# Nanobody contacts with a cobalt transporter's substrate-binding protein

Target, the cobalt ABC transporter substrate-binding protein: MKKTLSLAIAALSLTATAQAHQVWIEQPAGKPPVIRFGEFAENLREASPGYLDSFGKMSATLITAKGEAPLTVTKAADGFTLSGKVDKKDGLVAESPMSALRKFKQGGGEALETWFQMSARYVPTTAAAVAPKLVMDIVPTGQAGEFEVVLKGQPLPKAKLVAMVDSGWEQTAYTDAQGKARFVLPWKTQYVLRAMHIDRTPGERPAANGPEHYDAIGYVSTLTFVKPDGVAPLPAAPVRPPNKLPAAAAPAAPAAAAPAAPAAAAPAK

Starting nanobody, numbered sequentially along its chain: QVQLQESGGGLVQAGGSLRLSCAASGSISDDYRMTWYRQAPGKQREWVATMNIVGVIEYASSVEGRFTLSRDNAKNTVYLQMNSLKPEDTAVYYCNLKGLFESYWGQGTQVTVSS

Predicted starting complex, target first:
């Protein structure tokens, strides 16, 4: 009966829209790729002026069978447009530190001054294994519905990995001892997978008023792909308007130097 | 740790009113927003209303004009005044507190509107 199927679908969607912000890459037909900031499952895309203005230098790299090449990144009203000759069969990675430190509570502990590092990957297919590149990366293993989370060149066990679609459906898995998690992905649609990891290694970064201390680095990374088969997806969530900046956060001078990745770069493999 | 406590749910006749509360414990960062969601049995969770960190309020079209958000800054509490209640408003109502990178949920409060 149609009602019984509807109840099963509704139960699978019970955990929709649980996640906070991420960056992700979109590959619109006939247009350049775009990096978005927001909440994919809530159909929320931040804008400039606004929270899209929260990044240091946004870098992007094209990954082809012939090698890697940098892409020009241009900030637009609702994302960062990637320039260059990009084929839908190619991979993309993007990364940027956030400009401001943010107080972040992980569990019941003290709030940490946290420097967030945002990353995104696009793959044209999940049918082949992909070598990691980003400091925190999410890559397909080549096995159906299986992904690996890597941090600083090492598998990251016990990481929360969330698969999302734009209807608000999501599924959570945790990586095993080899950094792998497996999903059942029923929809024929675009997926964004998200992971976050807090590295409690303190440091200093360049800032407008001299070196600035941080307590931790927050990595927030995504993987985007289109699944070419499966069940027709539910309608997208209603478009949410972008958030407005607080009046109390009236513009301070930006940091004199673009924030850089922490000194502990991903180890060579 | 931030904890959320919803209260104020119950049984009410159609056309009646209820006031829901969502109290947050502990310090809230400057870029938090509070959102009410609701979920009826067998349905997807539905966004109801959001108050962002600058106090801008947005409502779902299904409740606009009937529901009103307000905030008591001294108590870190957001209120949802629900007027002209209809049977289709019957659901568990959940409070959500979101920063850019955090998301906290309450356990929910039941609202039942009888015809």
């Amino acid at each position: 009966m149609k009602k019984t199927l509807s109840l099963a679908i509704a139960a699978l969607s019970l955990t929709a829209t649980a996640q906070a912000h991420q960056v992700w890459i979109e590959q619109p037909a006939g247009k350049p790729p775009v990096i978005r900031f927001g909440e994919f499952a809530e159909n929320l895309r931040e804008a400039s002026p606004g929270y899209l203005d929260s990044f240091g230098k946004m870098s992007a790299t094209l990954i082809t069978a012939k090698g890697e090449a940098p892409l020009t990144v241009t900030k637009a009203a609702d994302g960062f447009t990637l320039s260059g000759k990009v084929d839908k069969k190619d991979g993309l990675v993007a990364e940027s530190p956030m400009s401001a430190l943010r107080k972040f509570k992980q569990g019941g502990g003290e709030a940490l001054e946290t420097w967030f590092q945002m990353s995104a990957r696009y793959v044209p297919t999940t049918a082949a294994a992909v070598a990691p590149k980003l400091v925190m990366d999410i890559v397909p293993t080549g096995q159906a519905g299986e992904f690996e989370v890597v941090l600083k060149g090492q598998p990251l066990p016990k990481a929360k990995l969330v698969a999302m679609v734009d209807s608000g459906w999501e599924q959570t898995a945790y990586t095993d001892a080899q950094g792998k998690a497996r999903f059942v992905l029923p929809w024929k649609t675009q997926y964004v997978l998200r992971a976050m990891h807090i590295d409690r290694t303190p440091g200093e970064r360049p800032a407008a008023n001299g070196p600035e201390h941080y307590d931790a680095i927050g990595y927030v990374s995504t993987l985007t792909f289109v699944k070419p088969d499966g069940v027709a997806p539910l309608p997208a969530a209603p478009v949410r308007p972008p958030n407005k900046l607080p009046a109390a956060a009236a513009p301070a001078a930006p940091a004199a130097a673009a924030p850089a990745a922490p000194a502990a770069a991903a180890p060579a493999k | 740790q931030v904890q959320l406590q919803e209260s104020g749910g119950g049984l009410v006749q159609a056309g009646g009113s209820l006031r829901l509360s969502c109290a947050a414990s502990g310090s809230i960062s400057d870029d938090y927003r509070m959102t009410w969601y609701r979920q009826a049995p067998g349905k997807q969770r539905e966004w109801v209303a959001t108050m962002n960190i600058v106090g801008v309020i947005e409502y779902a079209s299904s409740v606009e004009g009937r529901f009103t958000l307000s905030r008591d800054n001294a108590k870190n509490t957001v209120y949802l005044q629900m007027n002209s209640l209809k049977p289709e408003d019957t659901a568990v109502y959940y409070c959500n507190l979101k920063g850019l990178f955090e998301s906290y949920w309450g356990q929910g409060t039941q609202v039942t509107v009888s015809s």

Every structure and binding outcome here was predicted by computer, and none was measured.

## CDR1 and the target's R102

The D31F design was compared with the starting nanobody, which served as the template, and its predicted binding was far worse. In CDR1, D31 had formed a salt bridge with the target's R102. Phenylalanine is bulky and uncharged, so the loss of that pairing may have contributed. The model could not place this design reliably, leaving its new contacts unknown.

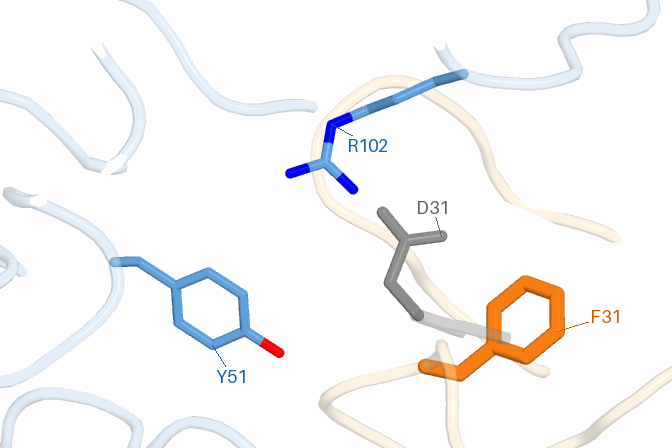
D31F near the target's Y51 and R102, with the old side chain gray, the new one orange and target residues blue. In every panel, a dashed line is a polar contact in that particular model; the text goes by what most predictions agree on, which may be fewer bonds.

## The hydrophobic tip of CDR3

The design with V54N and F101V showed reduced predicted binding. V54, in CDR2, had rested against the target's P246, while F101, in CDR3, had nestled among the target's M98, R102, F104, F116, M118 and V220. Valine probably filled too little of this largely hydrophobic pocket, but the binding mode was uncertain and the effects of the two changes could not be separated.

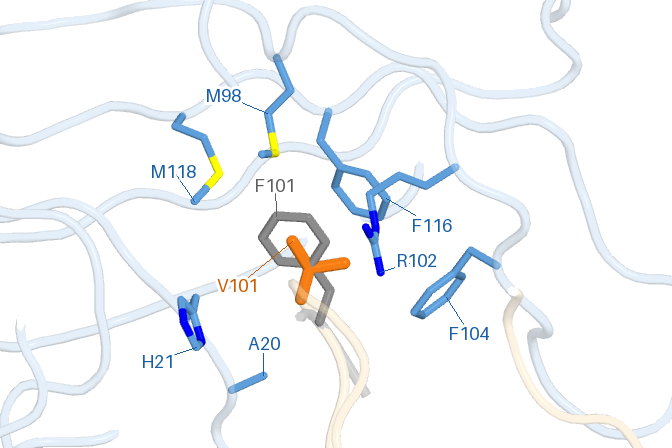
F101V with the target's H21, M98, R102, F104, F116 and M118.

With L100N and F101G, the prediction was far weaker than for the template. L100 had lain against the target's H21, F37, Y51 and R102, and its backbone had hydrogen-bonded to that of H21. Asparagine made this position polar, and glycine removed the neighboring ring altogether. No dependable complex emerged, plausibly because so much nonpolar surface was gone.

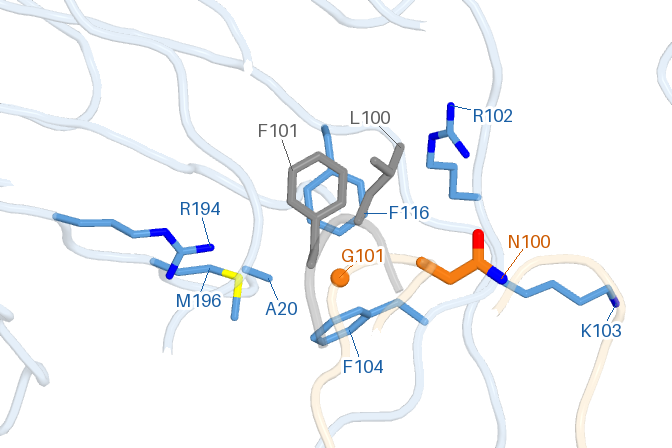
F101G and L100N laid onto the template's pose, near the target's R102, F104, F116, R194 and M196.

E58Y with L100Q was judged far worse in modelled binding. E58, in CDR2, had touched the target's P241. Tyrosine added a large ring there, while glutamine put a polar amide where leucine had met aromatic residues. Either could have been the problem, and the design's position on the target was too doubtful to tell.

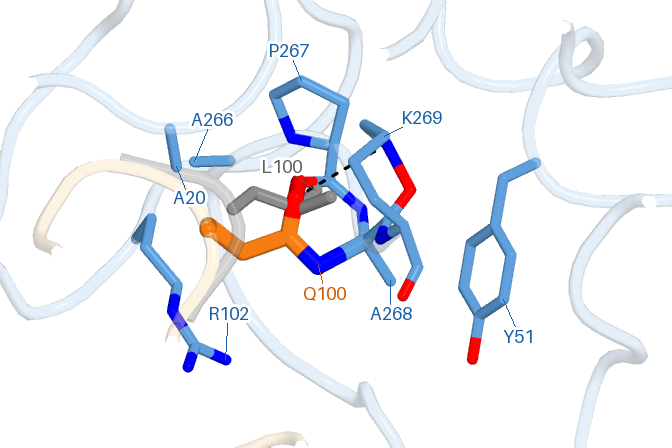
L100Q with the target's A20, Y51 and R102.

The combination of D31M, K98T and L100H showed greatly reduced predicted binding. In CDR3, K98 had made a salt bridge with the target's E39 and a hydrogen bond to the backbone of its Q19. This design gave up the charges at both 31 and 98 and replaced leucine with a more polar ring. It yielded no trustworthy structure, and no single change could be blamed.

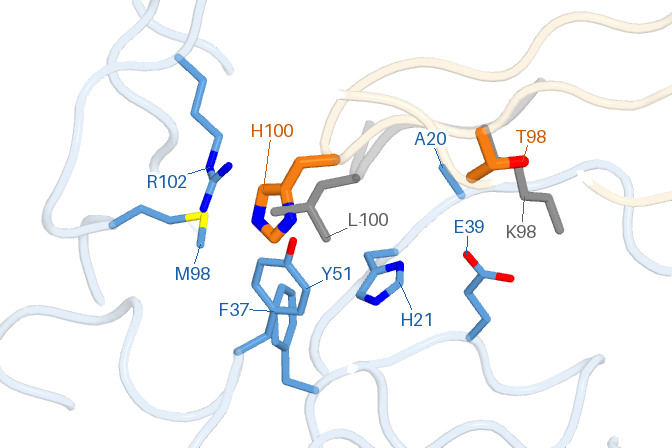
L100H and K98T laid onto the template's pose, near the target's H21, F37, E39, Y51 and R102.

## CDR2, CDR3 and the target's proline-rich loop

V54R with S103N was predicted to be stronger than the template. R54 lay against the target's P246 as valine had, which arginine's long hydrocarbon stem allows. In CDR3, N103 kept the hydrogen bond that serine had made to the backbone of the target's A18. The new feature was elsewhere, a salt bridge from the binder's E102 to the target's R102, so the changed residues' own contacts did not explain the gain. This design became the template.

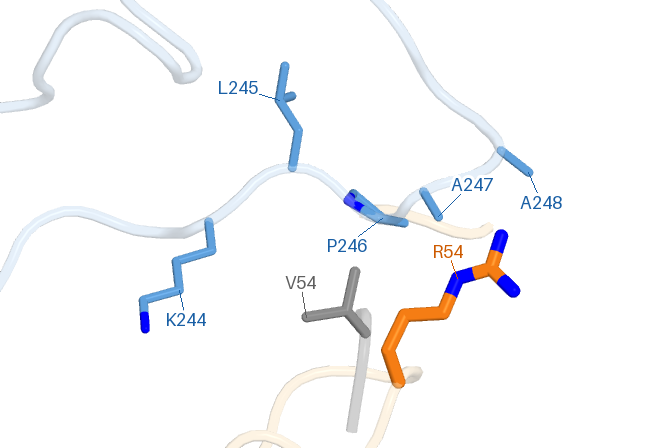
V54R beside the target's K244, L245 and P246.

The design carrying M34P, E58Q and K98N was judged far better in predicted binding. Position 34, in CDR1, had no lasting target contact before or after. Q58 lay along the target's K244 and hydrogen-bonded to the backbone of P242 and K244, where glutamate had only met P241. N98 traded lysine's salt bridge with the target's E39 for hydrogen bonds to both E39 and R240. An amide can donate and accept hydrogen bonds, which may suit a site between opposite charges.

The binder also shifted. Its R33 gained a hydrogen bond to the target's Y51, its N52 gained one to the backbone of the target's K244, and its E46 met the target's P238. The salt bridges from the binder's R33 to E39 and from its E102 to R102 disappeared. No one change could take the credit, and all three went into the new template.

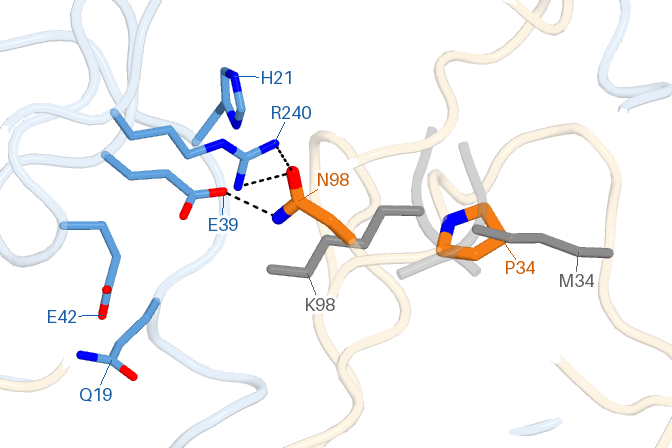
K98N and M34P with the target's Q19, H21, E39, E42 and R240.

The T35I and R54N design showed greatly reduced predicted binding. Position 35, in CDR1, only grazed the target's R240 with either side chain. The shorter N54 left the target's P246 and merely brushed K244. The binder moved, losing hydrogen bonds from its Q44, T50 and Q58 to the target's A236, R240 and P242, respectively. The cost seemed to lie in a looser hold along this loop, whichever change caused it.

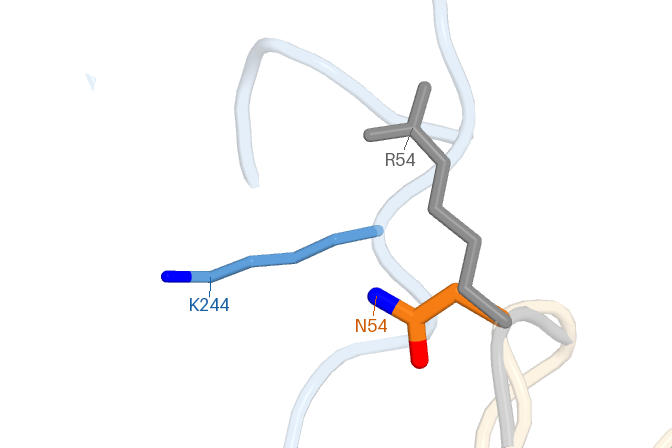
R54N near the target's K244, with the template laid onto the new pose.

For N52R with G55L, both in CDR2, the prediction was far weaker. N52 had hydrogen-bonded to the backbone of the target's K244, while G55 had made no persistent contact. Arginine might have crowded the site, or losing glycine's flexibility might have distorted CDR2. Without a credible complex, both remained guesses.

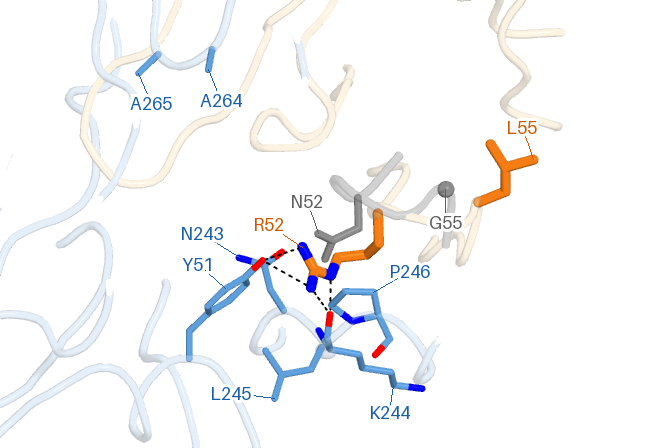
N52R and G55L near the target's Y51 and N243 to P246.

## Around the target's Y51 and N243

R33Y, in CDR1, was judged about equivalent to the template in modelled binding. R33 had both touched and hydrogen-bonded to the target's Y51, but it also sat near the like charge of the target's R240. Y33 held no stable contact. As the binder shifted, its N52 and I53 engaged Y51 and its V56 met the target's L245. Gains and losses apparently balanced, and the template kept R33.

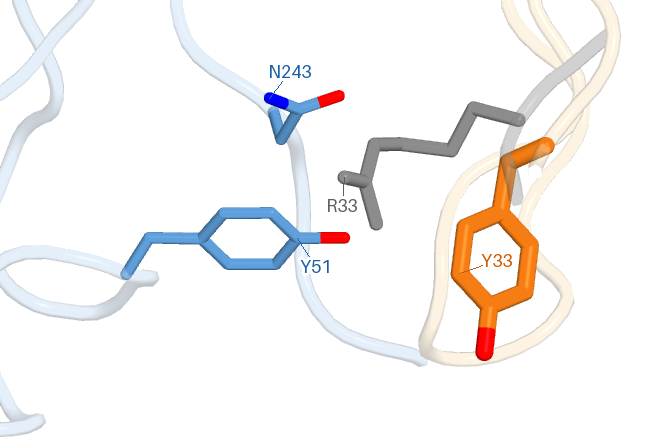
R33Y with the target's Y51 and N243.

The design with R33F, E102D and N103Q showed reduced predicted binding. F33 leaned on the target's Y51 and N243 but could not make arginine's hydrogen bond. D102 still touched the target's F104. Q103 kept a hydrogen bond to the backbone of the target's Q19 but lost asparagine's contact with A20. Elsewhere, the binder's L100 gained contact with the target's F37, while its T50 lost the hydrogen bond to R240. These small losses may have added up.

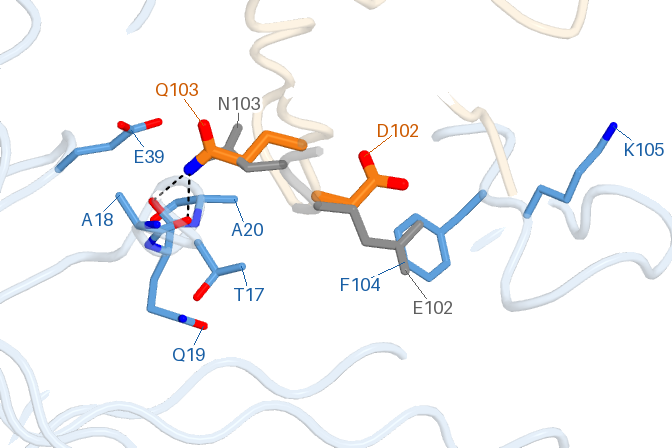
N103Q and E102D with the target's T17 to A20, E39 and F104.

D30Y with Q58F was predicted to be far weaker than the template. D30, in CDR1, had no regular partner, whereas Q58 had hydrogen-bonded to the backbone of the target's P242 and K244. A phenyl ring cannot make those bonds, making Q58F the likelier cause, although it was not tested alone and the complex was unresolved.

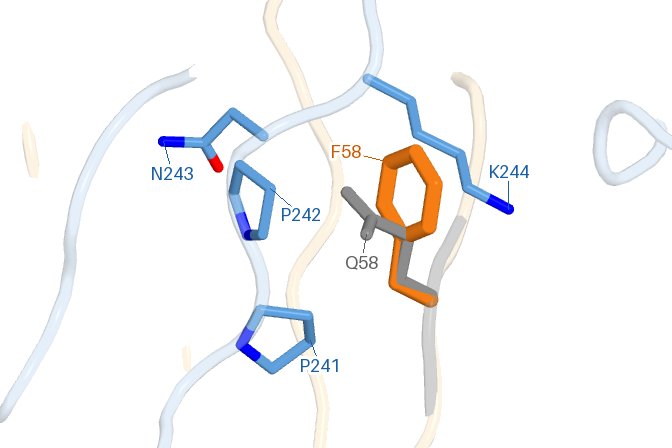
Q58F laid onto the template's pose, beside the target's P241 to K244.

N52I was judged better in predicted binding. Isoleucine gave up the hydrogen bond to the backbone of the target's K244 and instead fitted against N243 and L245. The gain came even though the binder's Q44 lost its bond to the target's A236 and its R54 left P246. Compact nonpolar packing evidently suited this spot better than the amide had. This design became the template.

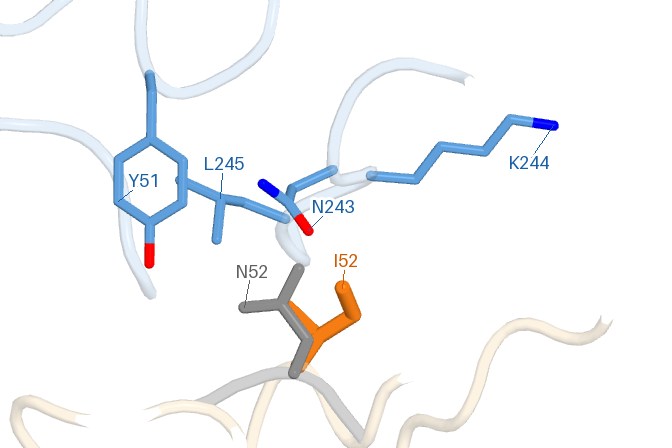
N52I with the target's Y51, N243, K244 and L245.

## CDR3 and the pocket lined by the target's F116

The F101L design showed reduced predicted binding. Of the pocket residues that had surrounded phenylalanine, leucine touched only the target's F116, though its backbone gained a hydrogen bond to the target's R194. New contacts from the binder's Q44 to the target's A236 and P238, and from its N103 to E39, did not compensate. Hydrophobicity alone seemed insufficient here without the ring's size and shape.

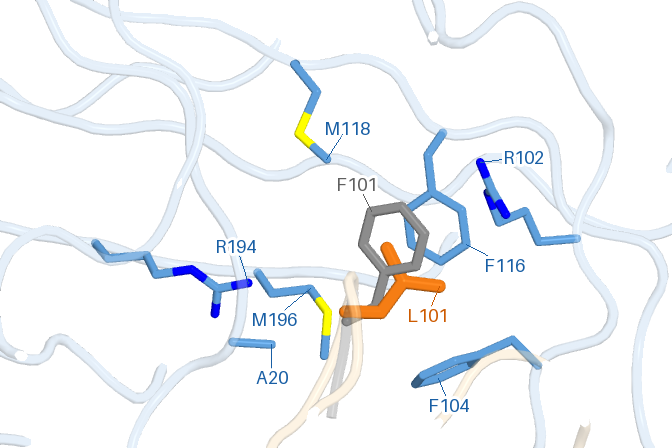
F101L with the target's R102, F104, F116, M118 and R194.

With I53Y and G99L, the prediction was far weaker. I53, in CDR2, had rested on the target's P246, and G99, in CDR3, had lightly skimmed the target's A20, H21 and E39. Both changes added bulk, and the space beside glycine may have been too tight for leucine. No reliable arrangement was found to confirm this.

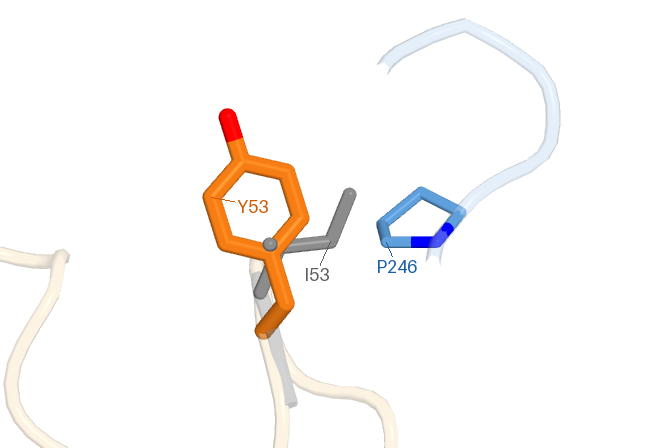
I53Y beside the target's P246.

L100Y with F101Y was judged far worse in modelled binding. L100 had sat against the target's H21, Y51 and R102, and F101 had filled the pocket. Tyrosine was bulkier at 100 and added a hydroxyl at 101, which is costly to bury without a partner. The model could not settle on a complex, so these explanations stayed tentative.

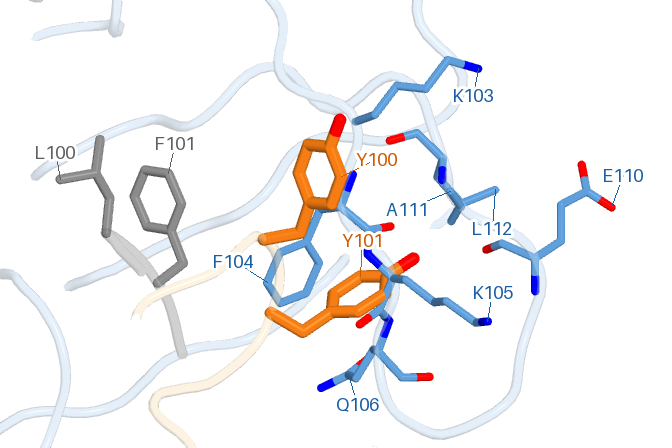
F101Y and L100Y laid onto the template's pose, near the target's K103 to Q106.

## What the predictions favored

The best design carried M34P, N52I, V54R, E58Q, K98N and S103N. Its interface was modelled with confidence, and its predicted binding was far better than that of the starting nanobody.

Its sequence: QVQLQESGGGLVQAGGSLRLSCAASGSISDDYRPTWYRQAPGKQREWVATMIIRGVIQYASSVEGRFTLSRDNAKNTVYLQMNSLKPEDTAVYYCNLNGLFENYWGQGTQVTVSS

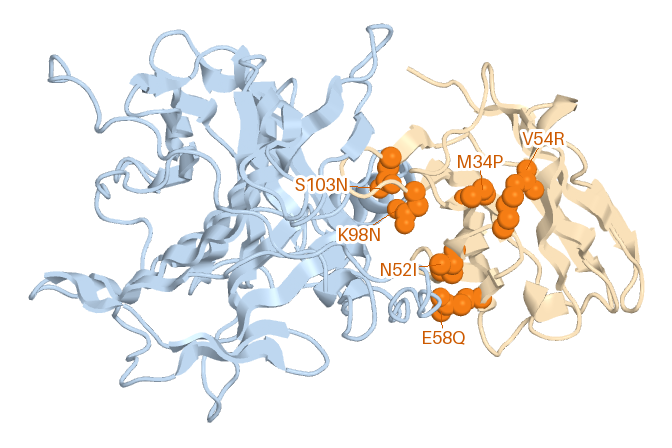
The whole final complex, with the target pale blue, the binder pale orange and the changed side chains as orange spheres.

In CDR3, the predictions favored phenylalanine at 101, filling the target's hydrophobic pocket, and leucine at 100, against the target's H21 and Y51. Every design that replaced either fared worse, though only F101L was tested alone. Asparagines at 98 and 103, each introduced with other changes, bonded respectively to the target's E39 and R240 and to its A18 and Q19 backbone.

Along the target's proline-rich loop, the predictions favored a compact hydrophobic residue at the binder's 52. The best design also used I53 and V56 against the target's P246, Q58 for bonds to the target backbone, and Y37, W47 and T50 around the target's R240. Position 33 tolerated tyrosine in place of arginine.

The predictions argued against phenylalanine at the binder's 31 and against shrinking its F101. Less certainly, because they came in combinations, they disfavored polar residues at 100, aromatic rings at 58, asparagine at 54 and bulky replacements for G55 or G99.